Q: The target is a NIF system FeS cluster assembly NifU N-terminal domain-containing protein from the Microgenomates group: MSDLYQEIILNHAGNPRNFGTLTHSTHTLKEANASCGDMVEMQLLIKNGKVQDVKWRGVGCAISTASCSMVSELIKGKPVAFAKKLTEELLLKEMGMNAILPTREKCLLLPLRALQHLP

The starting binder is a nanobody: EVQLVESGGGVVQPGGSLRLSCAASGFTISRRILYWYRQAAGIERELIASIISDGLTWYVDSVKGRFTISRDNSENTMYLQMNSLRAEDTGLYYCAARYRDRAGDLDAEPVFYWGQGTLVTVSS

Co-folded model of the target and the binder:
């Protein structure tokens, strides 16, 4: 049975938003999941307390790719405080999901863990 | 036959250096995600470094600035340069490789190829 979250996840995984590098970034954040080997680098342009631009790159499963894609869209133009306070619940809501398999939760949280490195 | 074979482990004093090699056969490393893991006695295997095809690297905090992962696609070999070695770096070092996941299978477990491990002992 195909769930709504599969359509959203596959769209973002197949068409990742803000994928790439940011040559004038002010912050570079990296994280990895030891159990599955996924990794992300997020590059942010932060000015006046706002995330003015963001790019990311890395490797991962469809869920971690979709999570990075969605997080990059959610934080663009927002205060740094908002980016640091993003939650799993908000991400699940944006993906059209009520819950995630425990074995896939690390994939979802990868970009949020990277954002925790912001001062 | 698909194989990853580590070499370069040995006994070294604290502050010393070693270079580990991971030679692949039966597949090419150029499109793989490559890893070094280590396992100390009585502890679960720990991811310590990774490198992807576009050159992005990641390191666990305990080895940052001391270890460098690299690859040589022409020799089908990955390396780990370990400098400023400490007693806590003692363990069995494994190389690993994985293929990228396909976007259409959300529940598939990643498939890893593993080496047999090479022992590094740092002792005074």
């Amino acid at each position: 049975m195909s769930d709504l979250y599969q359509e959203i996840i596959l769209n973002h995984a197949g068409n990742p938003r803000n994928f790439g590098t940011l040559t004038h970034s002010t912050h570079t954040l990296k994280e990895a999941n030891a159990s599955c080997g996924d990794m992300v680098e997020m590059q942010l342009l932060i000015k006046n307390g706002k995330v003015q631009d963001v790019k990311w790159r890395g490797v991962g499963c469809a869920i971690s790719t979709a999570s990075c894609s969605m997080v990059s869209e959610l934080i663009k133009g927002k205060p740094v405080a908002f980016a640091k306070k993003l939650t799993e619940e908000l991400l699940l809501k944006e993906m059209g999901m009520n819950a995630i398999l425990p074995t896939r939760e690390k994939c979802l949280l990868l970009p949020l863990r990277a954002l925790q490195h912001l001062p | 036959e698909v194989q990853l074979v580590e070499s370069g482990g040995g006994v070294v004093q604290p502050g010393g250096s070693l270079r580990l090699s991971c030679a692949a056969s039966g597949f090419t490393i150029s499109r793989r995600i490559l890893y070094w893991y280590r396992q100390a006695a009585g502890i679960e295997r720990e991811l310590i470094a990774s490198i992807i095809s576009d050159g992005l690297t990641w390191y666990v905090d305990s080895v940052k600035g001391r270890f460098t992962i690299s690859r040589d696609n022409s020799e089908n070999t990955m390396y780990l340069q370990m400098n400023s070695l400490r007693a806590e770096d003692t363990g069995l070092y494994y190389c690993a490789a994985r293929y990228r996941d396909r976007a259409g299978d959300l529940d598939a477990e990643p498939v890893f190829y593993w080496g047999q491990g090479t022992l590094v002992t740092v002792s005074s």

How does it sit on the target?

A: Every structure and outcome here is a prediction, with no measured affinity behind it. CDR2 lies against the target's strands, with binder Leu56 on target Met39, Glu41 and Arg57, and binder Trp58 on target Lys30 to Ala32. Binder Tyr35, Arg98, Pro110 and Phe112 gather around target Cys36 to Asp38, while binder Leu106 in CDR3 reaches the target's helices.

Q: Is A103P/L106I favourable or unfavourable for binding?

A: Favourable, in the prediction. Binder Ile106 keeps leucine's backbone hydrogen bond to target Arg104 and its contacts with target Gln6 and Ile9, adding Tyr5, Leu10 and Ala62. Binder position 103 has no steady contact before or after. Isoleucine may fit this largely nonpolar patch better, though proline could also help by stiffening CDR3. This variant becomes the reference, on which new substitutions are made and judged.

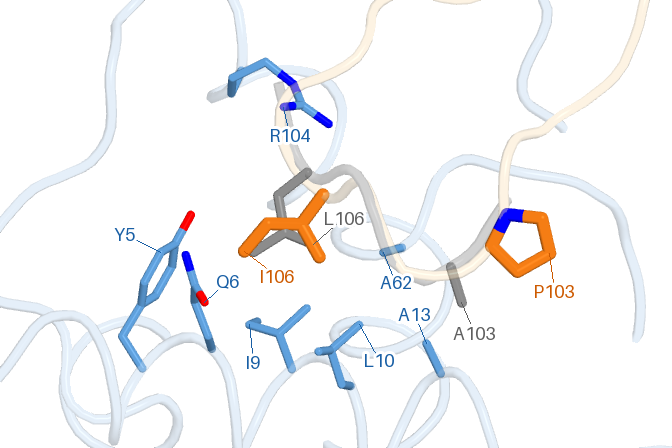
A103P/L106I near target Ile9, Leu10, Ala13 and Ala62, with old side chains gray, new ones orange and target residues blue. Here and below, any dashes link polar atoms that lie close in one sampled model; a bond that most other predictions lack is treated as absent in the text.

Q: Does Y35L/D107S cost anything in binding?

A: No, predicted binding holds, and the reference stays. In CDR1, Leu35 loses tyrosine's hydrogen bond to the backbone of target Gly37, and in CDR3, Ser107 loses aspartate's salt bridge to target Arg104. New contacts may compensate: binder Arg100 bonds to the backbone of target Gly58, and binder Pro103 meets target Gly14.

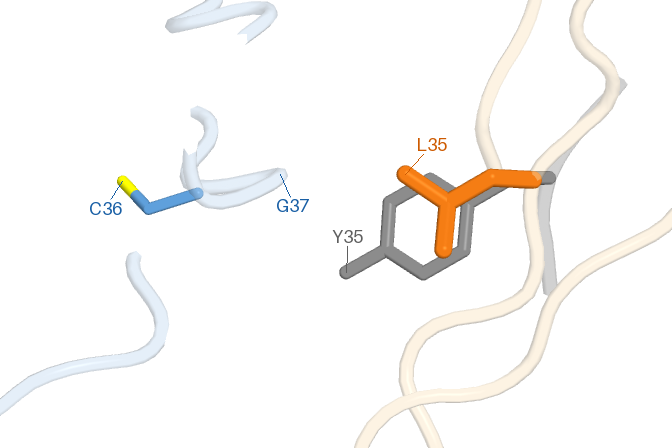
Y35L beside target Cys36 and Gly37.

Q: What is I33Y/I52R likely to do to binding?

A: It is predicted to diminish it greatly. Binder Tyr33 keeps target Val59 and adds Gly60, but binder Arg52 loses isoleucine's contact with target Met39. The nanobody shifts, breaking its Asp54 salt bridge to target Arg57. The larger side chains may crowd this surface.

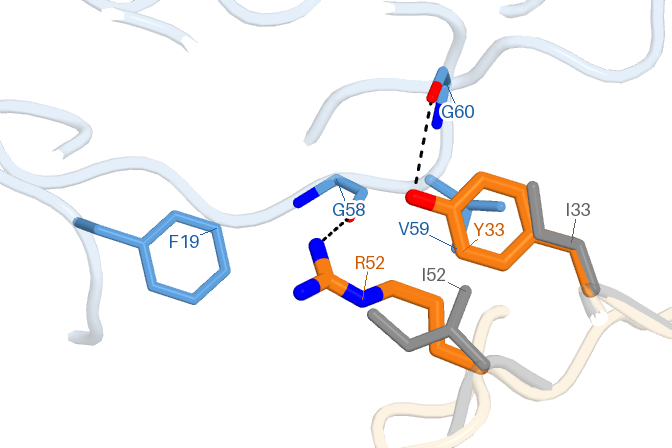
I33Y/I52R near target Val59 and Gly60, with the old binder laid onto the new pose.

Q: Suppose someone swaps in Y35Q/D101T. Is that an upgrade?

A: No, a predicted downgrade. Binder Gln35 only grazes target Gly37, where tyrosine both packs and hydrogen-bonds. Binder position 101 hardly reaches the target either way, so losing the ring is the likelier cause.

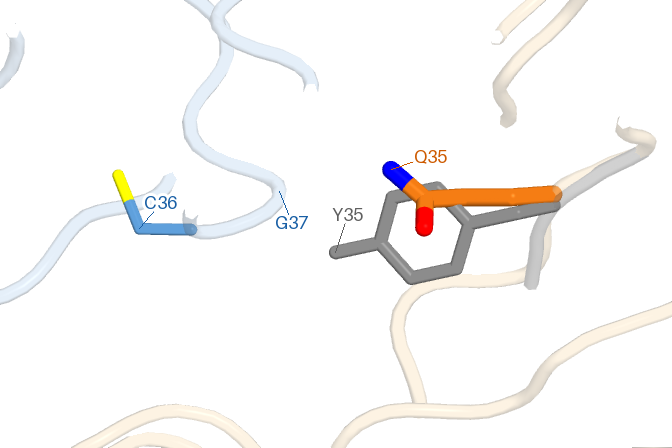
Y35Q beside target Cys36 and Gly37.

Q: Would T57D/R98G count as affinity-maturing?

A: No, it erodes predicted affinity. Binder Asp57 gains a salt bridge to target Lys30, but binder Gly98 gives up arginine's bridge to target Asp38. The pose moves, and binder Ile106 leaves target Gln6, Ile9 and Arg104, suggesting that the arginine helps position CDR3.

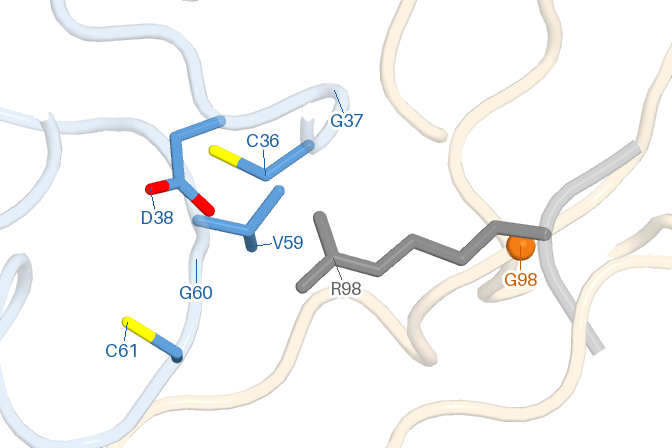
R98G near target Cys36, Gly37 and Asp38.

Q: Is L56Q/I106M favourable or unfavourable?

A: Unfavourable, as modelled. Polar Gln56 in CDR2 abandons leucine's seat on target Met39, Glu41 and Arg57 for target Phe19. Binder Met106 still lies against the helices but loses its backbone bond to target Arg104. Either substitution could be responsible.

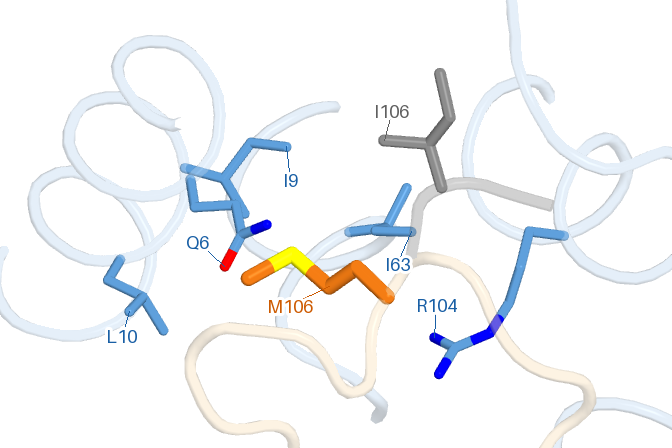
I106M near target Ile9, Leu10, Ile63 and Arg104, with the old binder laid onto the new pose.

Q: Does R32Y/T57D cost any binding?

A: No, it gains predicted binding and becomes the reference. Binder Asp57 keeps threonine's backbone hydrogen bond to target Lys30 and adds a salt bridge to that lysine. Binder position 32 has no steady contact either way, so charge pairing is the plausible explanation, though it is not isolated. That also points to R98G as the earlier liability.

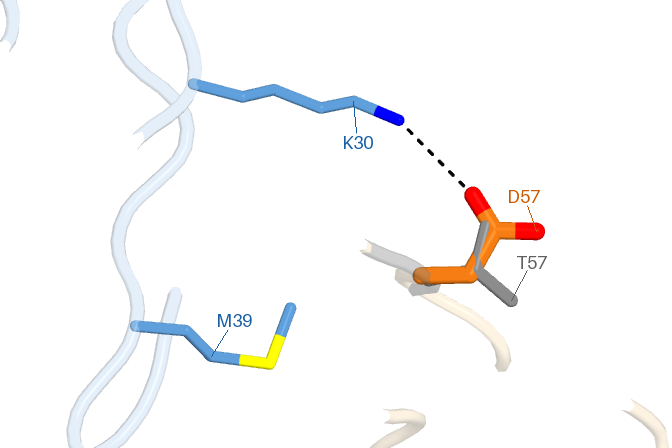
T57D beside target Lys30 and Met39.

Q: What is W58M/F112W likely to do?

A: Diminish binding, the prediction says. Binder Met58 leaves tryptophan's place along target Lys30 to Ala32 for other strands, and the shifted pose strips binder Leu56 of its packing. Binder Trp112 keeps target Cys36 and adds Gly37. The broad ring at binder position 58 may keep CDR2 aligned.

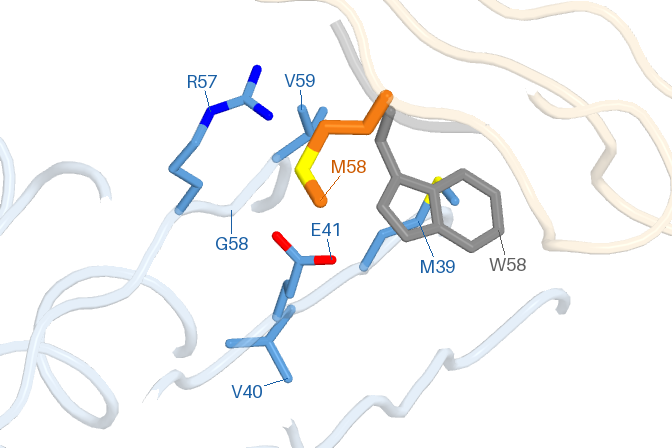
W58M near target Met39, Val40 and Val59, with the old binder laid onto the new pose.

Q: Would swapping in S50I/I106Y be an upgrade?

A: More of a wash in the prediction, so the reference stands. Binder Ile50 rests on target Met39, which serine only brushes. Binder Tyr106 trades target Ile9, Leu10, Ile63 and the Arg104 bond for Ala13 and Ala62. A gain in CDR2 may offset a loss in CDR3.

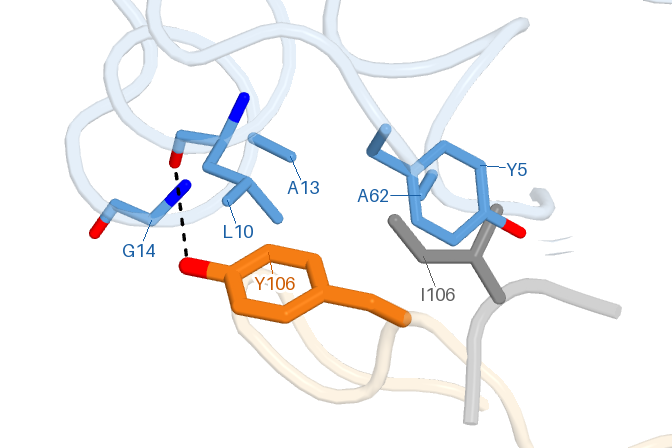
I106Y near target Ala13 and Ala62, with the old binder laid onto the new pose.

Q: Would R98I/F112L mature affinity?

A: No, computed affinity erodes sharply. Binder Ile98 cannot make arginine's salt bridge to target Asp38 or its hydrogen bond to the backbone of target Cys36, and binder Leu112 loses phenylalanine's contact with that cysteine. Binder Arg100 takes over both polar interactions, apparently without making up the loss.

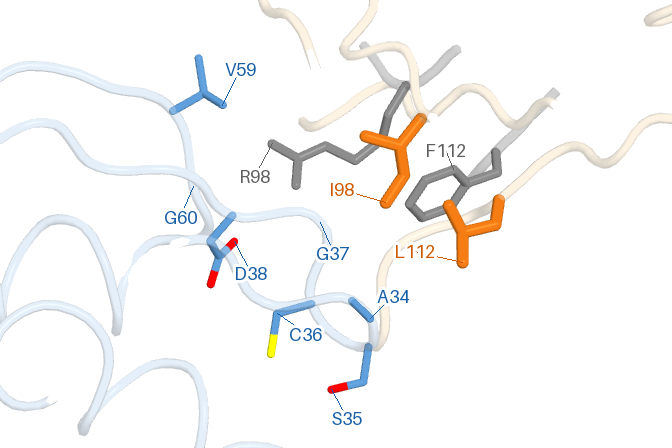
R98I/F112L around target Cys36, Gly37 and Asp38.

Q: Is R98G/I106V favourable or unfavourable?

A: Strongly unfavourable, by prediction. Binder Gly98 has no side chain to hold target Cys36 and Asp38. The shorter Val106 of the binder keeps the backbone bond to target Arg104 but no longer packs against target Ile9, Leu10 or Ile63. CDR3 thus loses polar and hydrophobic contacts together.

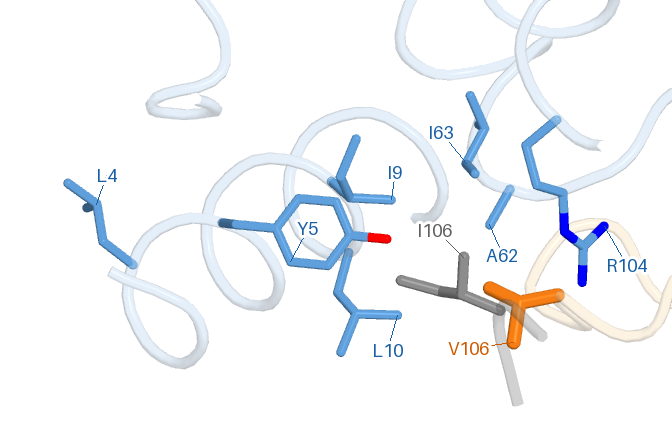
I106V near target Ile9, Leu10, Ile63 and Arg104.

Q: Does D57F/P110E cost anything?

A: Yes, a great deal of predicted binding. Binder Phe57 retains the backbone bond to target Lys30 but forfeits the salt bridge. Binder Glu110 replaces proline's packing against target Cys36 with a negative charge near target Asp38, which probably repels it.

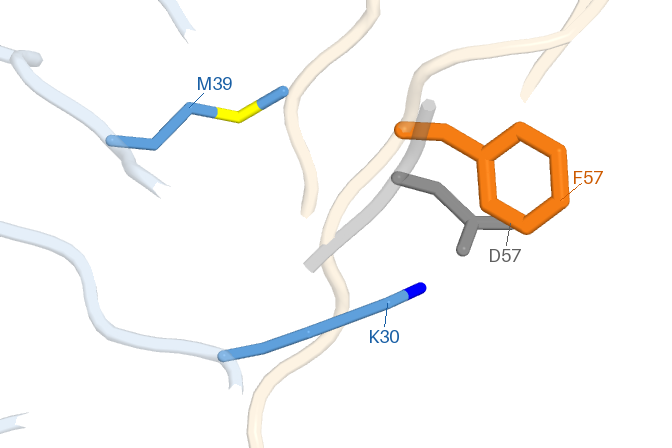
D57F beside target Lys30 and Met39.

Q: What is I52A/R102P likely to do?

A: It is predicted to enhance binding, and it becomes the reference. Binder Ala52 keeps target Val59 and releases Met39, which binder Ser50 now contacts. Binder position 102 makes no steady contact either way, but neighbouring Asp101 settles against target Cys61. A smaller side chain may ease the fit, or proline may shape CDR3; the contacts do not decide between them.

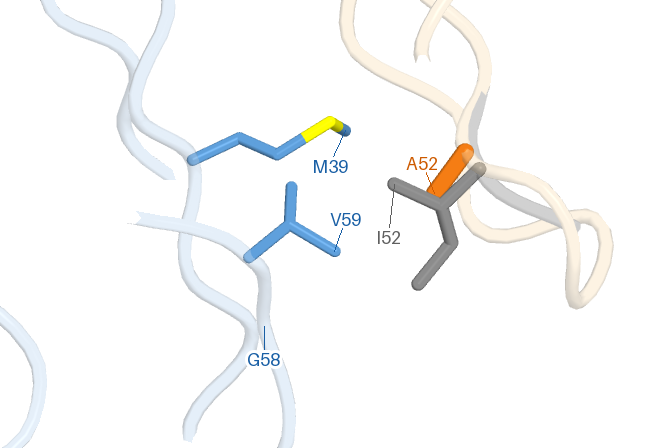
I52A beside target Met39, Gly58 and Val59.

Q: Suppose Y35L/L56I goes in. Is that an upgrade?

A: No, a modelled downgrade. Binder Leu35 again loses the hydrogen bond to target Gly37, while binder Ile56 keeps target Met39, Glu41 and Arg57 but drops Lys30. Y35L also appears in a neutral variant, so the difference may lie in L56I or in the lack of compensating contacts here.

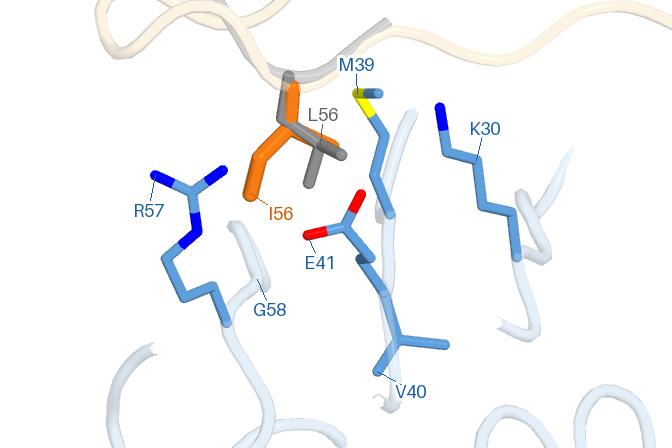
L56I among target Lys30, Met39, Glu41 and Arg57.

Q: Would Y35N/I106Q be considered affinity-maturing?

A: No, expected affinity falls steeply. Binder Asn35 loses tyrosine's hold on target Gly37. Binder Gln106 keeps the backbone bond to target Arg104 but exchanges isoleucine's broad helix packing for target Ala62 alone. An amide probably suits that nonpolar patch poorly.

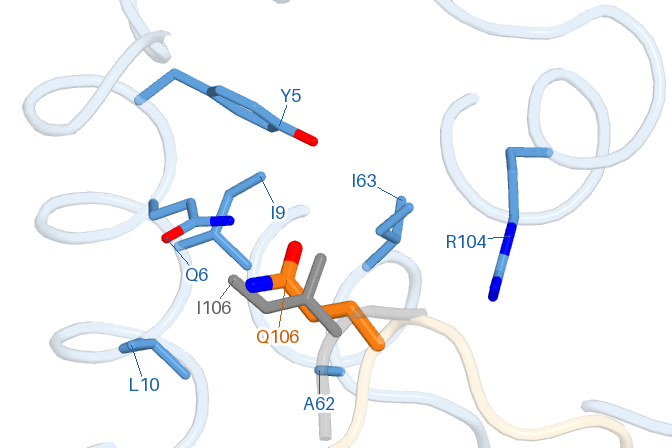
I106Q near target Ile9, Leu10, Ala62 and Arg104.

Q: Is W58H/I106E favourable or unfavourable?

A: Very unfavourable, as computed. Binder His58 preserves tryptophan's contacts, whereas binder Glu106 merely skims the helices and loses the bond to target Arg104. Binder Asp101 and Pro103 lose their packing too. The cost of burying a charge is the likelier cause.

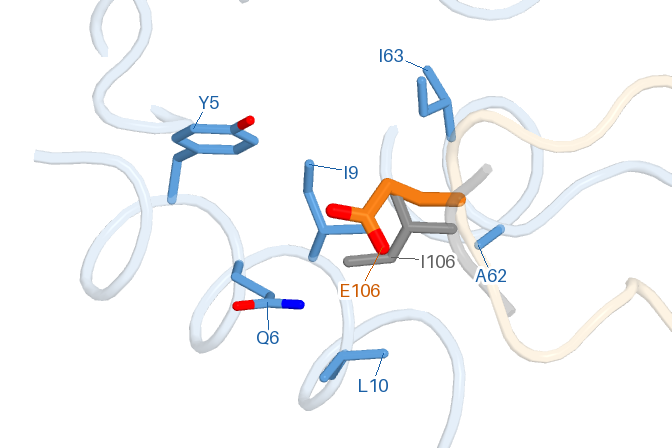
I106E near target Tyr5, Ile9, Leu10 and Ala62.

Q: Does R98K/P103N cost any binding?

A: Yes, the predicted loss is large. Binder Lys98 reproduces arginine's interactions with target Cys36 and Asp38, yet binder Asn103 loses proline's contact with target Ala13, and binder Ile106 slips off target Gln6 and Ile9. CDR3 may need proline's rigidity, although a cost from lysine cannot be excluded.

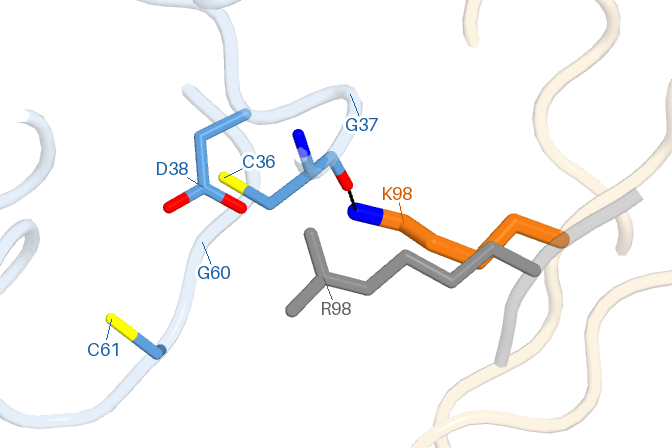
R98K beside target Cys36 and Asp38.

Q: Which design comes out best overall?

A: The one carrying R32Y/I52A/T57D/R102P/A103P/L106I, which has a confidently modelled interface and is predicted to bind far better than the start: EVQLVESGGGVVQPGGSLRLSCAASGFTISRYILYWYRQAAGIERELIASIASDGLDWYVDSVKGRFTISRDNSENTMYLQMNSLRAEDTGLYYCAARYRDPPGDIDAEPVFYWGQGTLVTVSS

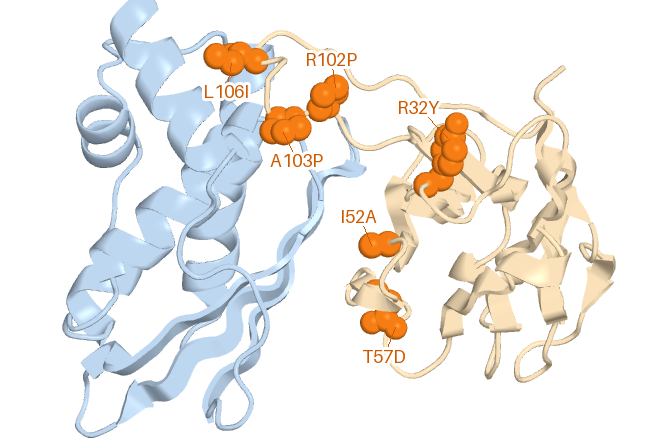
The final complex, with the target pale blue, the binder pale orange and side chains that differ from the start as orange spheres.

Q: What does this target want from a binder?

A: The predictions favour hydrophobic packing against the helices, with isoleucine at binder position 106 and prolines at 102 and 103. Around target Cys36 to Asp38, they favour binder Tyr35 and positively charged Arg98 for polar contacts, with Pro110 and Phe112 for packing. Along the strands, they favour a CDR2 with small Ala52, nonpolar Leu56, aromatic Trp58, and acidic Asp54 and Asp57 facing target Arg57 and Lys30 respectively.

Because the substitutions come in pairs, each individual preference is an inference. On the binder, the predictions argue against glutamine or glutamate at 106, an acid at 110, added bulk at 33 and 52 together, and removing the charge at 98.